Scientist: The target is a type II toxin-antitoxin system VapC family toxin from Aureimonas leprariae.

Target sequence: MKLLLDTHVLVWWLYKPELLSVPARKAINSGDNRLFVSAVSAYEIAAKHRLGKWPEVAELTREFDDILVSQSITSVPIASHQARMAALFHAEHRDPFDRLLAAQALSEEFHLITRDPVFAHFGVLTIW

Starting nanobody, numbered sequentially along the chain: EVQLVESGGGLVQAGGSLRLSCVASGIILSTRTMAWYRQPPGNERDWVATINKEATQYADSVKGRFTVSRDNAKNTLYLQMNSLEPEDTATYYCWDARTQIWGQGTLVTVSS

Predicted structure:
Amino acid sequence: MKLLLDTHVLVWWLYKPELLSVPARKAINSGDNRLFVSAVSAYEIAAKHRLGKWPEVAELTREFDDILVSQSITSVPIASHQARMAALFHAEHRDPFDRLLAAQALSEEFHLITRDPVFAHFGVLTIW
Amino acid sequence: EVQLVESGGGLVQAGGSLRLSCVASGIILSTRTMAWYRQPPGNERDWVATINKEATQYADSVKGRFTVSRDNAKNTLYLQMNSLEPEDTATYYCWDARTQIWGQGTLVTVSS
């Protein structure tokens, strides 16, 4: 399977793996699965760190791409068709990061590793 | 032009069963992420189930009672609904993720 990690799942897997559910940890550790992280998460991590809202991600903010490579995680850029899809969802959920992540999961056929039930309402297949 | 046409709705007694169909044209259904949604009277659309080539996932409220399947030869998506409850009363829609197109809906009424 292709697994897209939501932003908090990436940070938990790197720094606090005990916060992951058993199914999420099992899926991430399986050699049959490929791991992906969105450019959306890179932005969210760096922005929250810059604003002082997430001090524990300082290393990740500085070394994002090197850390992803060391963990065999593929970075996913945001395509224009994904951005348009995200904007056009009929759902009332307003968070642009969640909408972009949902659009990427749908268009690339990812399973999203997330505990947030909102993503199923976008039609995204989720693991937690 | 992509079209999704739902059918199979109707009146059914609690505990009964119904099978909904969604006939697709303009897409190859077997290659798509498709979903069923429902809209209870006076409420917003709720997610029911999603299917792609690898997996199927259900809302907790229907898990164990509803089954999504497809017939690739007929380019048709099905929703088998068993052990129906009055709370399942809604207009049911199929949806294609790539185009974000909805069908017209089919009404299911579950009487007590």

All the structures and binding effects here are computed, and only experiments could confirm them.

The first round pairs K53R with W95F. The binder's Lys53, in CDR2, has no lasting contact, while Trp95, in CDR3, rests against the target's Leu106. Does the binder bind more or less avidly?

Colleague: Far less avidly, the predictions suggest. No reliable binding pose emerges, and either change could be responsible. The starting design remains the baseline.

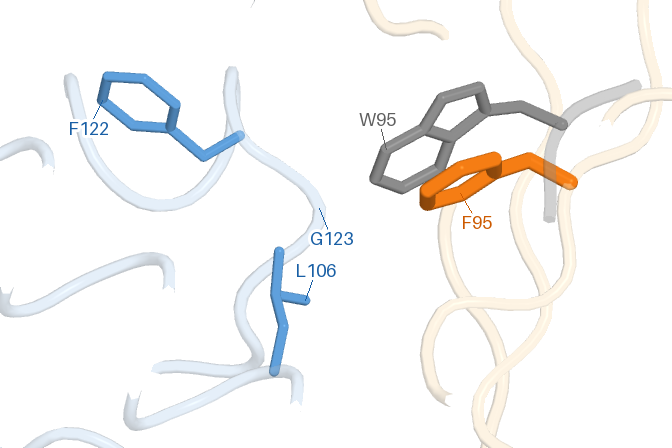
W95F near the target's Leu106, Phe122 and Gly123, with the old side chain gray, the new one orange and target residues blue. Throughout, dashed lines are the polar contacts of just the one model drawn; the discussion ignores those that don't recur across predictions.

Scientist: Are T50K and A97G likely to make it stickier? In CDR2, Thr50 hydrogen-bonds to the target's Gly123 backbone and lies against Gly123 and Leu125. In CDR3, Ala97 grazes the target's Met85 and Leu106.

Colleague: No, likely much less sticky, with no dependable pose. A long, charged lysine may fit that nonpolar patch poorly, though the glycine could also contribute.

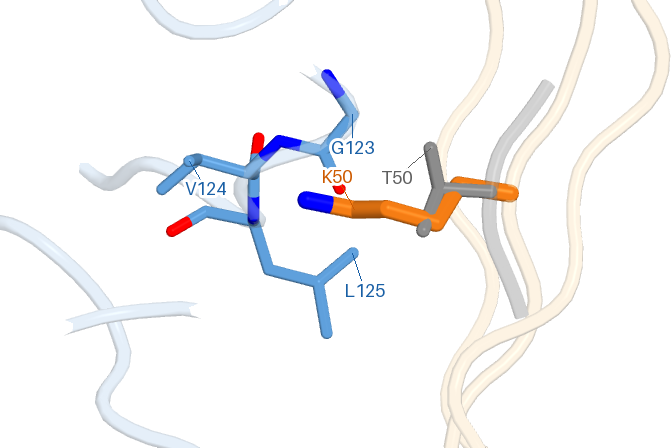
T50K, overlaid on the baseline pose, near the target's Gly123, Val124 and Leu125.

Scientist: Ala55, in CDR2, only brushes the target's His111 and Leu125. How does A55R change affinity?

Colleague: It probably raises it. Arg55 packs against both and hydrogen-bonds to the target's Thr126 backbone, so its reach and polar tip plausibly help. The binder's Trp95 also gains contact with the target's Gly123, and its Arg98 forms a salt bridge with Glu109. This becomes the baseline.

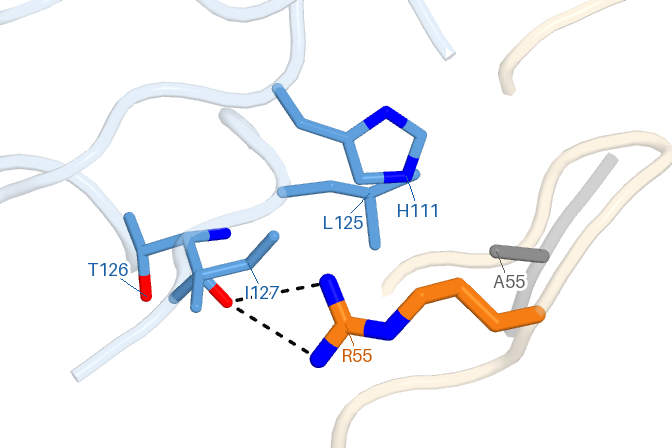
A55R near the target's His111, Leu125, Thr126 and Ile127.

Scientist: Next come I28D and T50I. Ile28, in CDR1, has no persistent contact, and Thr50 has its hydrogen bond and packing at the target's Gly123 and Leu125. Is binding more or less avid?

Colleague: More avid, by prediction, so both changes carry forward. Ile50 gives up the hydrogen bond but extends its packing to the target's Ala120, while Asp28 stays out of contact. The binder's Asp46 gains a hydrogen bond to the target's His121, though its Gln100 leaves Phe89. Better nonpolar packing is a reasonable explanation, but the pair's effects cannot be separated.

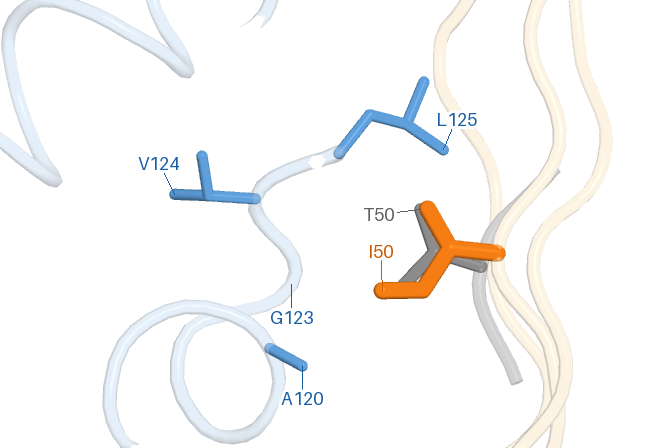
T50I near the target's Ala120, Gly123, Val124 and Leu125.

Scientist: In CDR2, Glu54 sits against the target's Met1 and His111. Gln57 lies on the target's Leu125 and hydrogen-bonds to Thr126, including its backbone. Would E54R with Q57L make the binder stickier?

Colleague: No, likely far less sticky, and the pose becomes uncertain. Leucine cannot make glutamine's side-chain hydrogen bonds, and arginine reverses a charge. Either might matter.

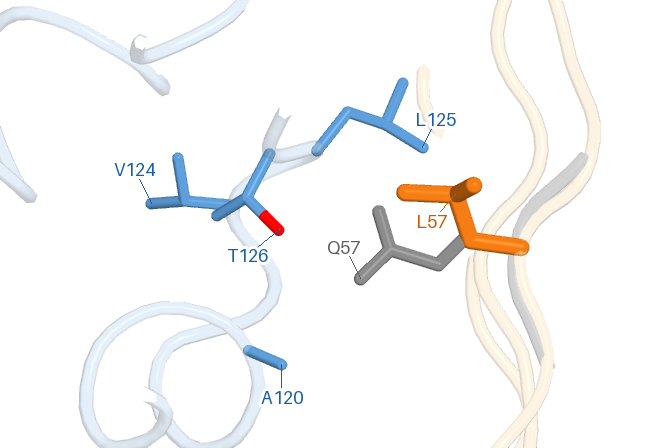
Q57L, overlaid on the baseline pose, near the target's Ala120, Val124, Leu125 and Thr126.

Scientist: Asn52, also in CDR2, leans on the target's Leu125. What does N52G do to affinity?

Colleague: It probably leaves it about unchanged. Gly52 hardly reaches Leu125. The binder's Glu54 loses its packing on the target's His111, while its Gln100 picks up Met85. The asparagine's packing seems dispensable here, but the baseline keeps it.

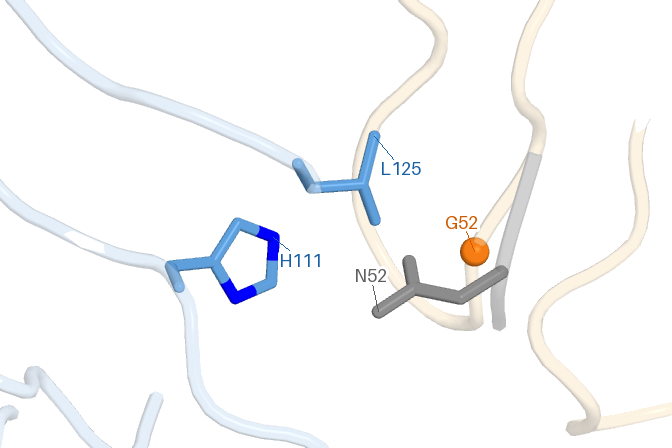
N52G near the target's His111 and Leu125.

Scientist: Now R55D with W95P. Arg55 contacts the target's His111 and hydrogen-bonds to the Thr126 backbone, while Trp95 lies against its Leu106 and Gly123. More or less avid?

Colleague: More avid, it seems from the modelling. Asp55 hydrogen-bonds to His111 and packs against Leu125, while Pro95 has no lasting contact. The binder's Thr33 now meets the target's Leu125 and hydrogen-bonds to Glu109 through backbone and side chain. Its Glu54 loses packing on His111, and its Gln57 keeps only the backbone bond to Thr126. Removing the bulky tryptophan may let the binder settle differently, though neither change can take sole credit. Both join the baseline.

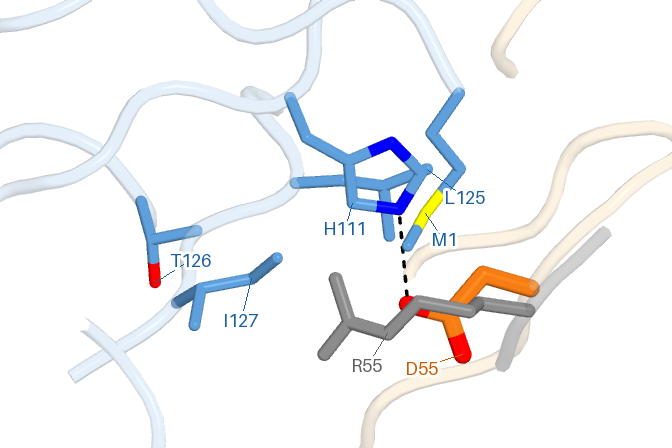
R55D near the target's Met1, His111, Leu125, Thr126 and Ile127.

Scientist: Arg98, in CDR3, lies along the target's Met85, Leu106 and Ser107, hydrogen-bonds to the Leu106 backbone and forms a salt bridge with Glu109. Is R98T likely to make the binder stickier?

Colleague: No, likely less sticky. Thr98 retains only Met85, although the binder's Thr33 gains contact with the target's Leu106. A short, neutral side chain presumably cannot replace arginine's reach and charge.

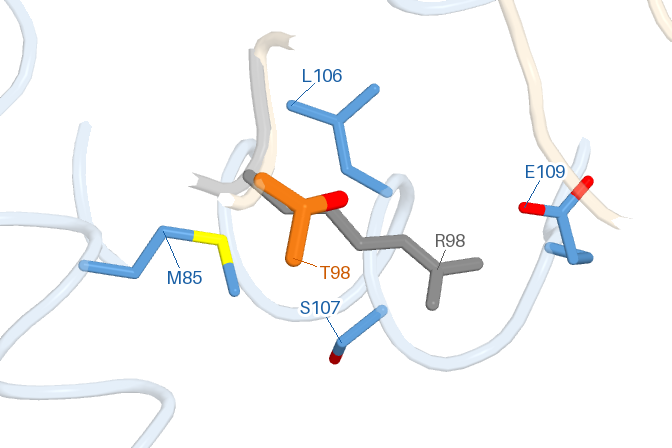
R98T near the target's Met85, Leu106, Ser107 and Glu109.

Scientist: The binder's Glu54 now just skims the target's Met1 and His111. How does E54K change affinity?

Colleague: It probably lowers it. Lys54 makes no stable contact. The binder's Asp55 and Gln57 slip off the target's Leu125, and its Arg98 loses packing on Leu106, though Gln57 regains a hydrogen bond to Thr126. The cost may be indirect, through a shift in neighbouring residues.

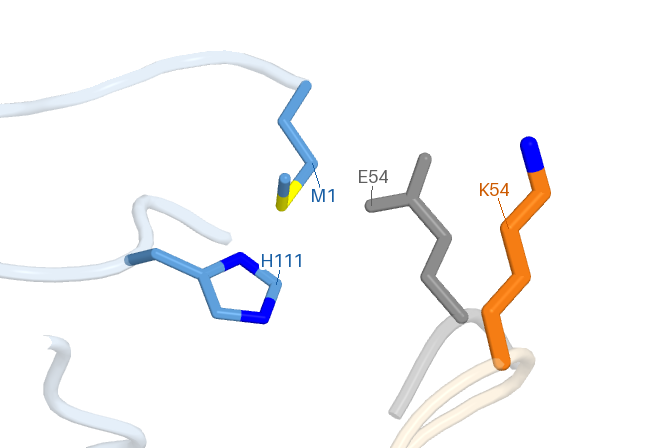
E54K near the target's Met1 and His111.

Scientist: Asp55 hydrogen-bonds to the target's His111 and touches Leu125. Gln100, in CDR3, rests on the target's Phe89 and His90 and hydrogen-bonds to the His90 backbone. After D55T and Q100D, is binding more or less avid?

Colleague: Less avid, according to the predictions. Thr55 bonds to and packs against His111 but leaves Leu125. Asp100 hydrogen-bonds to His90 without glutamine's packing. The binder's Gln57 trades Leu125 for another bond to Thr126, its Arg98 loses packing on Leu106, and its Trp102 loses a hydrogen bond to His90. The lost packing may outweigh the polar contacts that remain.

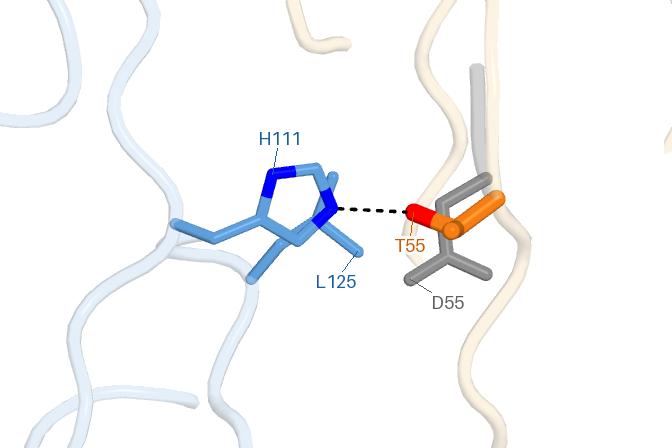
D55T near the target's His111 and Leu125.

Scientist: Might Q57W with Q100T make it stickier? Gln57 holds the target's Leu125 and Thr126 backbone, and Gln100 holds its Phe89 and His90.

Colleague: No, likely much less sticky, with no trustworthy pose. Tryptophan may be too bulky or threonine too short to combine packing and hydrogen bonding as the glutamines do.

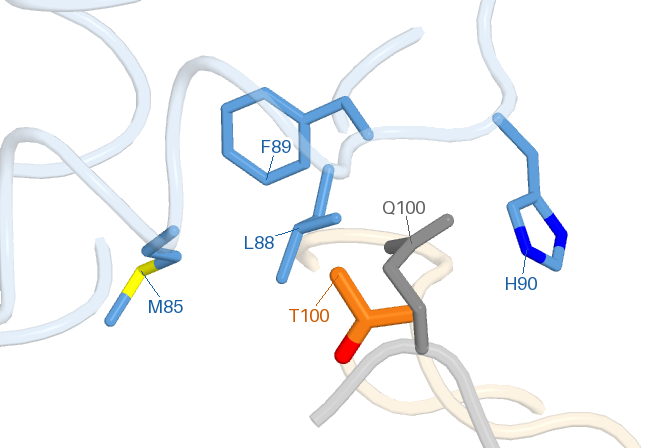
Q100T, overlaid on the baseline pose, near the target's Met85, Leu88, Phe89 and His90.

Scientist: D28I and I50T restore the starting residues. Asp28 has no regular contact, and Ile50 covers the target's Ala120, Gly123 and Leu125. How does affinity change?

Colleague: It probably falls sharply. Ile28 stays out of contact, and Thr50 loses Ala120. The binder's Trp47 gains a hydrogen bond to the Ala120 backbone, but its Thr33 leaves the target's Leu125 and its Asp46 loses the bond to His121. The contacts point toward position 50, although position 28 again changes alongside it.

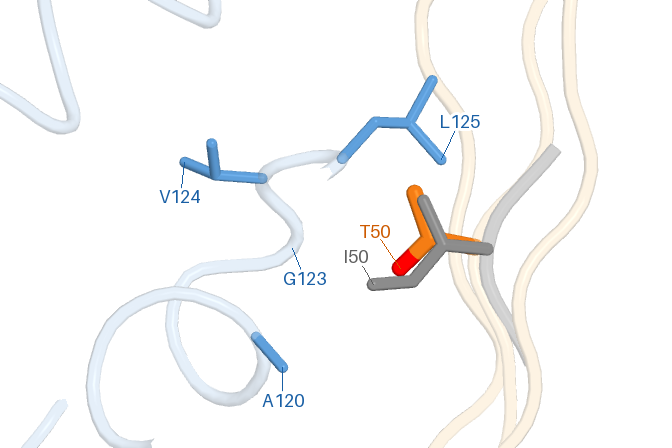
I50T near the target's Ala120, Gly123, Val124 and Leu125.

Scientist: What about T33I and E54V? Thr33, in CDR1, hydrogen-bonds to the target's Glu109 and touches Leu125, while Glu54 grazes its Met1 and His111. More or less avid?

Colleague: The prediction is far less avid, without a convincing pose. Isoleucine lacks the hydroxyl that suits Glu109, a plausible cost, but the valine may share the blame.

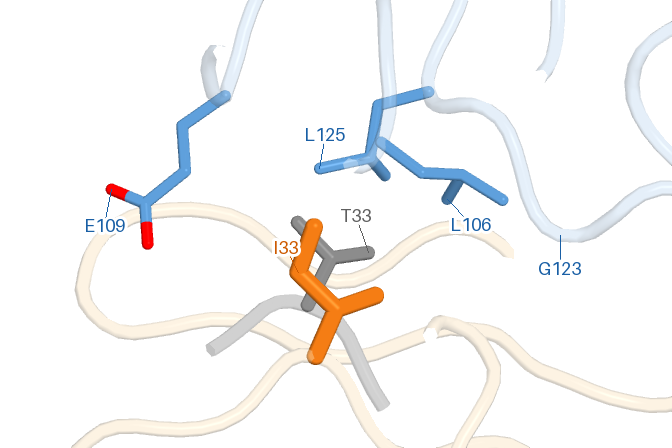
T33I near the target's Leu106, Glu109, Gly123 and Leu125.

Scientist: Is I50L alone likely to make the binder stickier, given Ile50's contacts with the target's Ala120, Gly123 and Leu125?

Colleague: No, likely far less sticky. Leu50 touches the same residues, and the binder's Gln57 merely exchanges packing on Leu125 for a hydrogen bond to Thr126. The contacts don't explain so large a drop. Isoleucine's branching close to the backbone may matter along with its hydrophobicity.

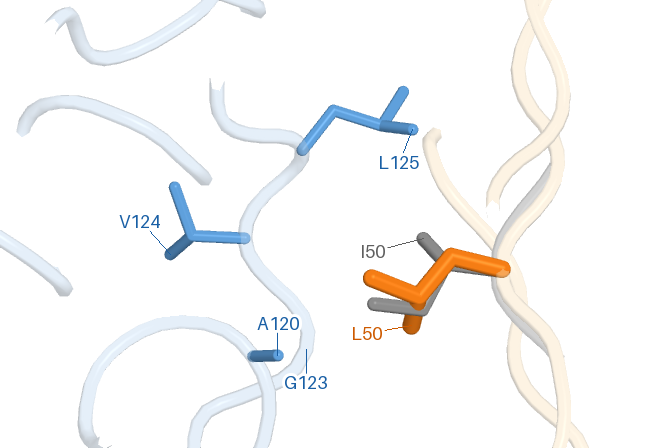
I50L near the target's Ala120, Gly123, Val124 and Leu125.

Scientist: Arg32, in CDR1, only brushes the target's Glu109, and Ile50 sits on that same patch. How do R32N and I50P change affinity?

Colleague: They probably lower it greatly. Asn32 still brushes Glu109, but Pro50 misses the target's Ala120. The binder's Thr33 loses its backbone bond to Glu109 and moves from Leu125 to Leu106. Proline may underfill the patch or distort the binder's backbone, and losing a positive charge near Glu109 could also hurt.

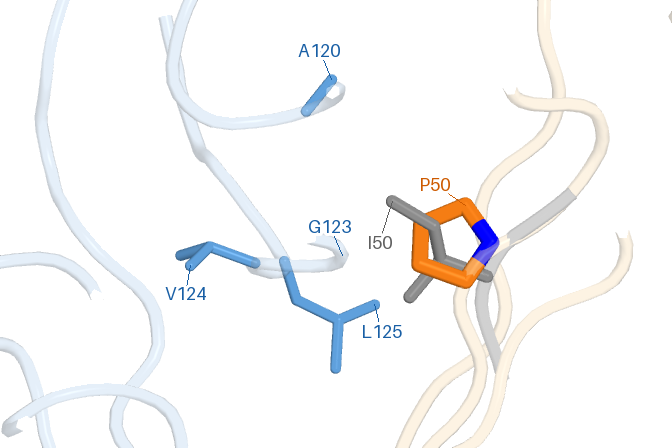
I50P near the target's Ala120, Gly123, Val124 and Leu125.

Scientist: Gln100 packs against the target's Phe89 and His90 and bonds to the His90 backbone. After Q100W, is binding more or less avid?

Colleague: Much less avid, as modelled. Trp100 extends its packing to the target's Ala91, and the binder's Thr33 and Tyr37 gain packing on Leu106 and His121, respectively. But the hydrogen bonds to His90 from both position 100 and the binder's Trp102 disappear. Extra surface apparently cannot replace them.

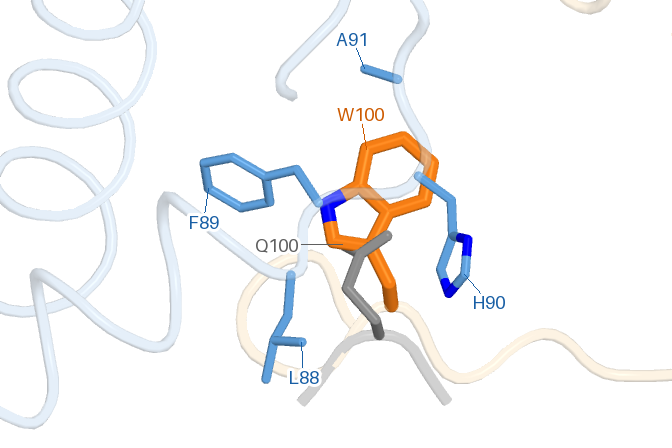
Q100W near the target's Leu88, Phe89, His90 and Ala91.

Scientist: Would Q57L with Q100M make it stickier? These replace the glutamines at the target's Leu125 and Thr126 and at its Phe89 and His90.

Colleague: No, likely far less sticky, and no pose is well supported. Both replacements are nonpolar, so lost hydrogen bonding is a plausible cause, at either site or both.

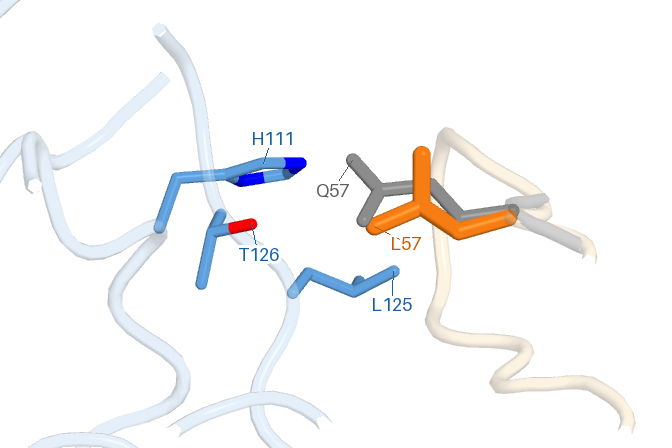
Q57L, overlaid on the baseline pose, near the target's His111, Leu125 and Thr126.

Scientist: The binder's Asn52 still rests on the target's Leu125. How does N52S change affinity?

Colleague: It probably lowers it. Ser52 only grazes the target's Glu109 and Leu125, and the binder's Arg98 loses packing on Leu106. Smaller size alone is a weak explanation, since glycine is tolerated in an earlier baseline. The reason remains unclear.

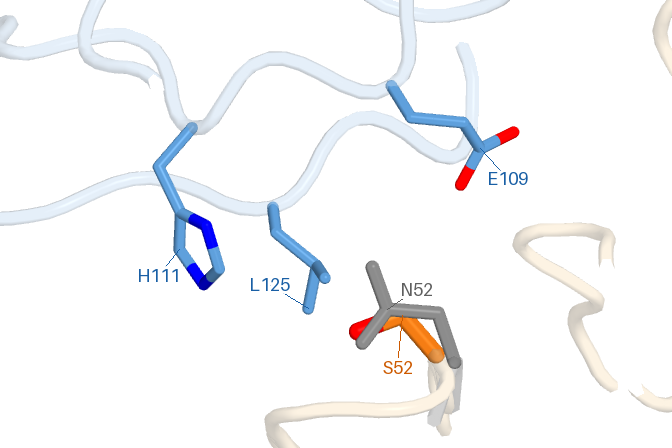
N52S near the target's Glu109, His111 and Leu125.

Scientist: Take N52D with D55G. Both old residues touch the target's Leu125, and Asp55 hydrogen-bonds to its His111. More or less avid?

Colleague: Far less avid, the predictions indicate, with no settled pose. Asp52 could put a negative charge near the target's Glu109, while glycine removes the side chain that bonds to His111. Either could contribute.

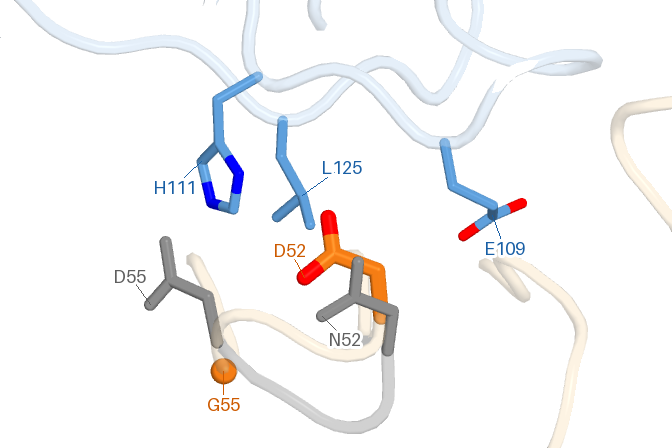
N52D and D55G, overlaid on the baseline pose, near the target's Glu109, His111 and Leu125.

Scientist: Which design comes out best overall?

Colleague: The baseline from round seven, carrying I28D, T50I, A55D and W95P relative to the start. It is predicted to bind far better than the starting nanobody, with a confidently modelled interface.

Final sequence: EVQLVESGGGLVQAGGSLRLSCVASGIDLSTRTMAWYRQPPGNERDWVAIINKEDTQYADSVKGRFTVSRDNAKNTLYLQMNSLEPEDTATYYCPDARTQIWGQGTLVTVSS

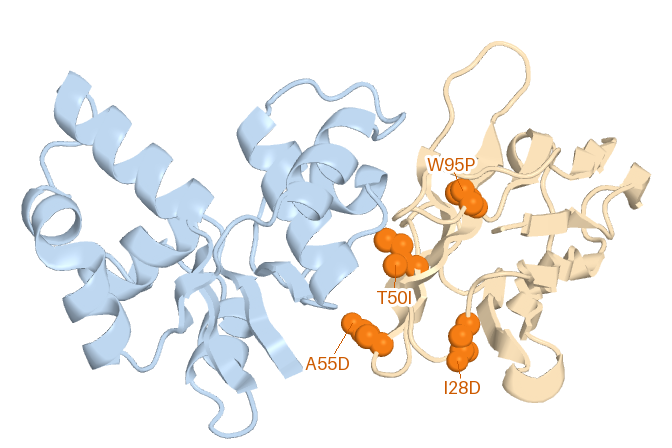
The whole final complex, with the target pale blue, the binder pale orange and side chains that differ from the start shown as orange spheres.

Scientist: So what does this target want from a binder?

Colleague: The predictions favor snug nonpolar packing surrounded by well-placed polar groups. The target's Ala120, Gly123 and Leu125 suit isoleucine at binder position 50. The binder's framework supports this, with Trp47 against Ala120 and His121, Tyr37 bonding to the His121 and Gly123 backbones, and Asp46 bonding to His121.

Around that patch, the target's Glu109 suits the hydroxyl of the binder's Thr33 and the long, positive Arg98. Its His111 pairs with the binder's Asp55, its Thr126 backbone with Gln57, and its His90 with Gln100 and Trp102. The binder's Asn52 adds packing on Leu125, and position 95 needs no direct contact when it is proline.

The predictions argue against leucine at binder position 50, serine at 52, lysine at 54, threonine at 98 and tryptophan at 100. They also discourage nonpolar replacements for Thr33 and Gln57, though that evidence comes only from paired changes.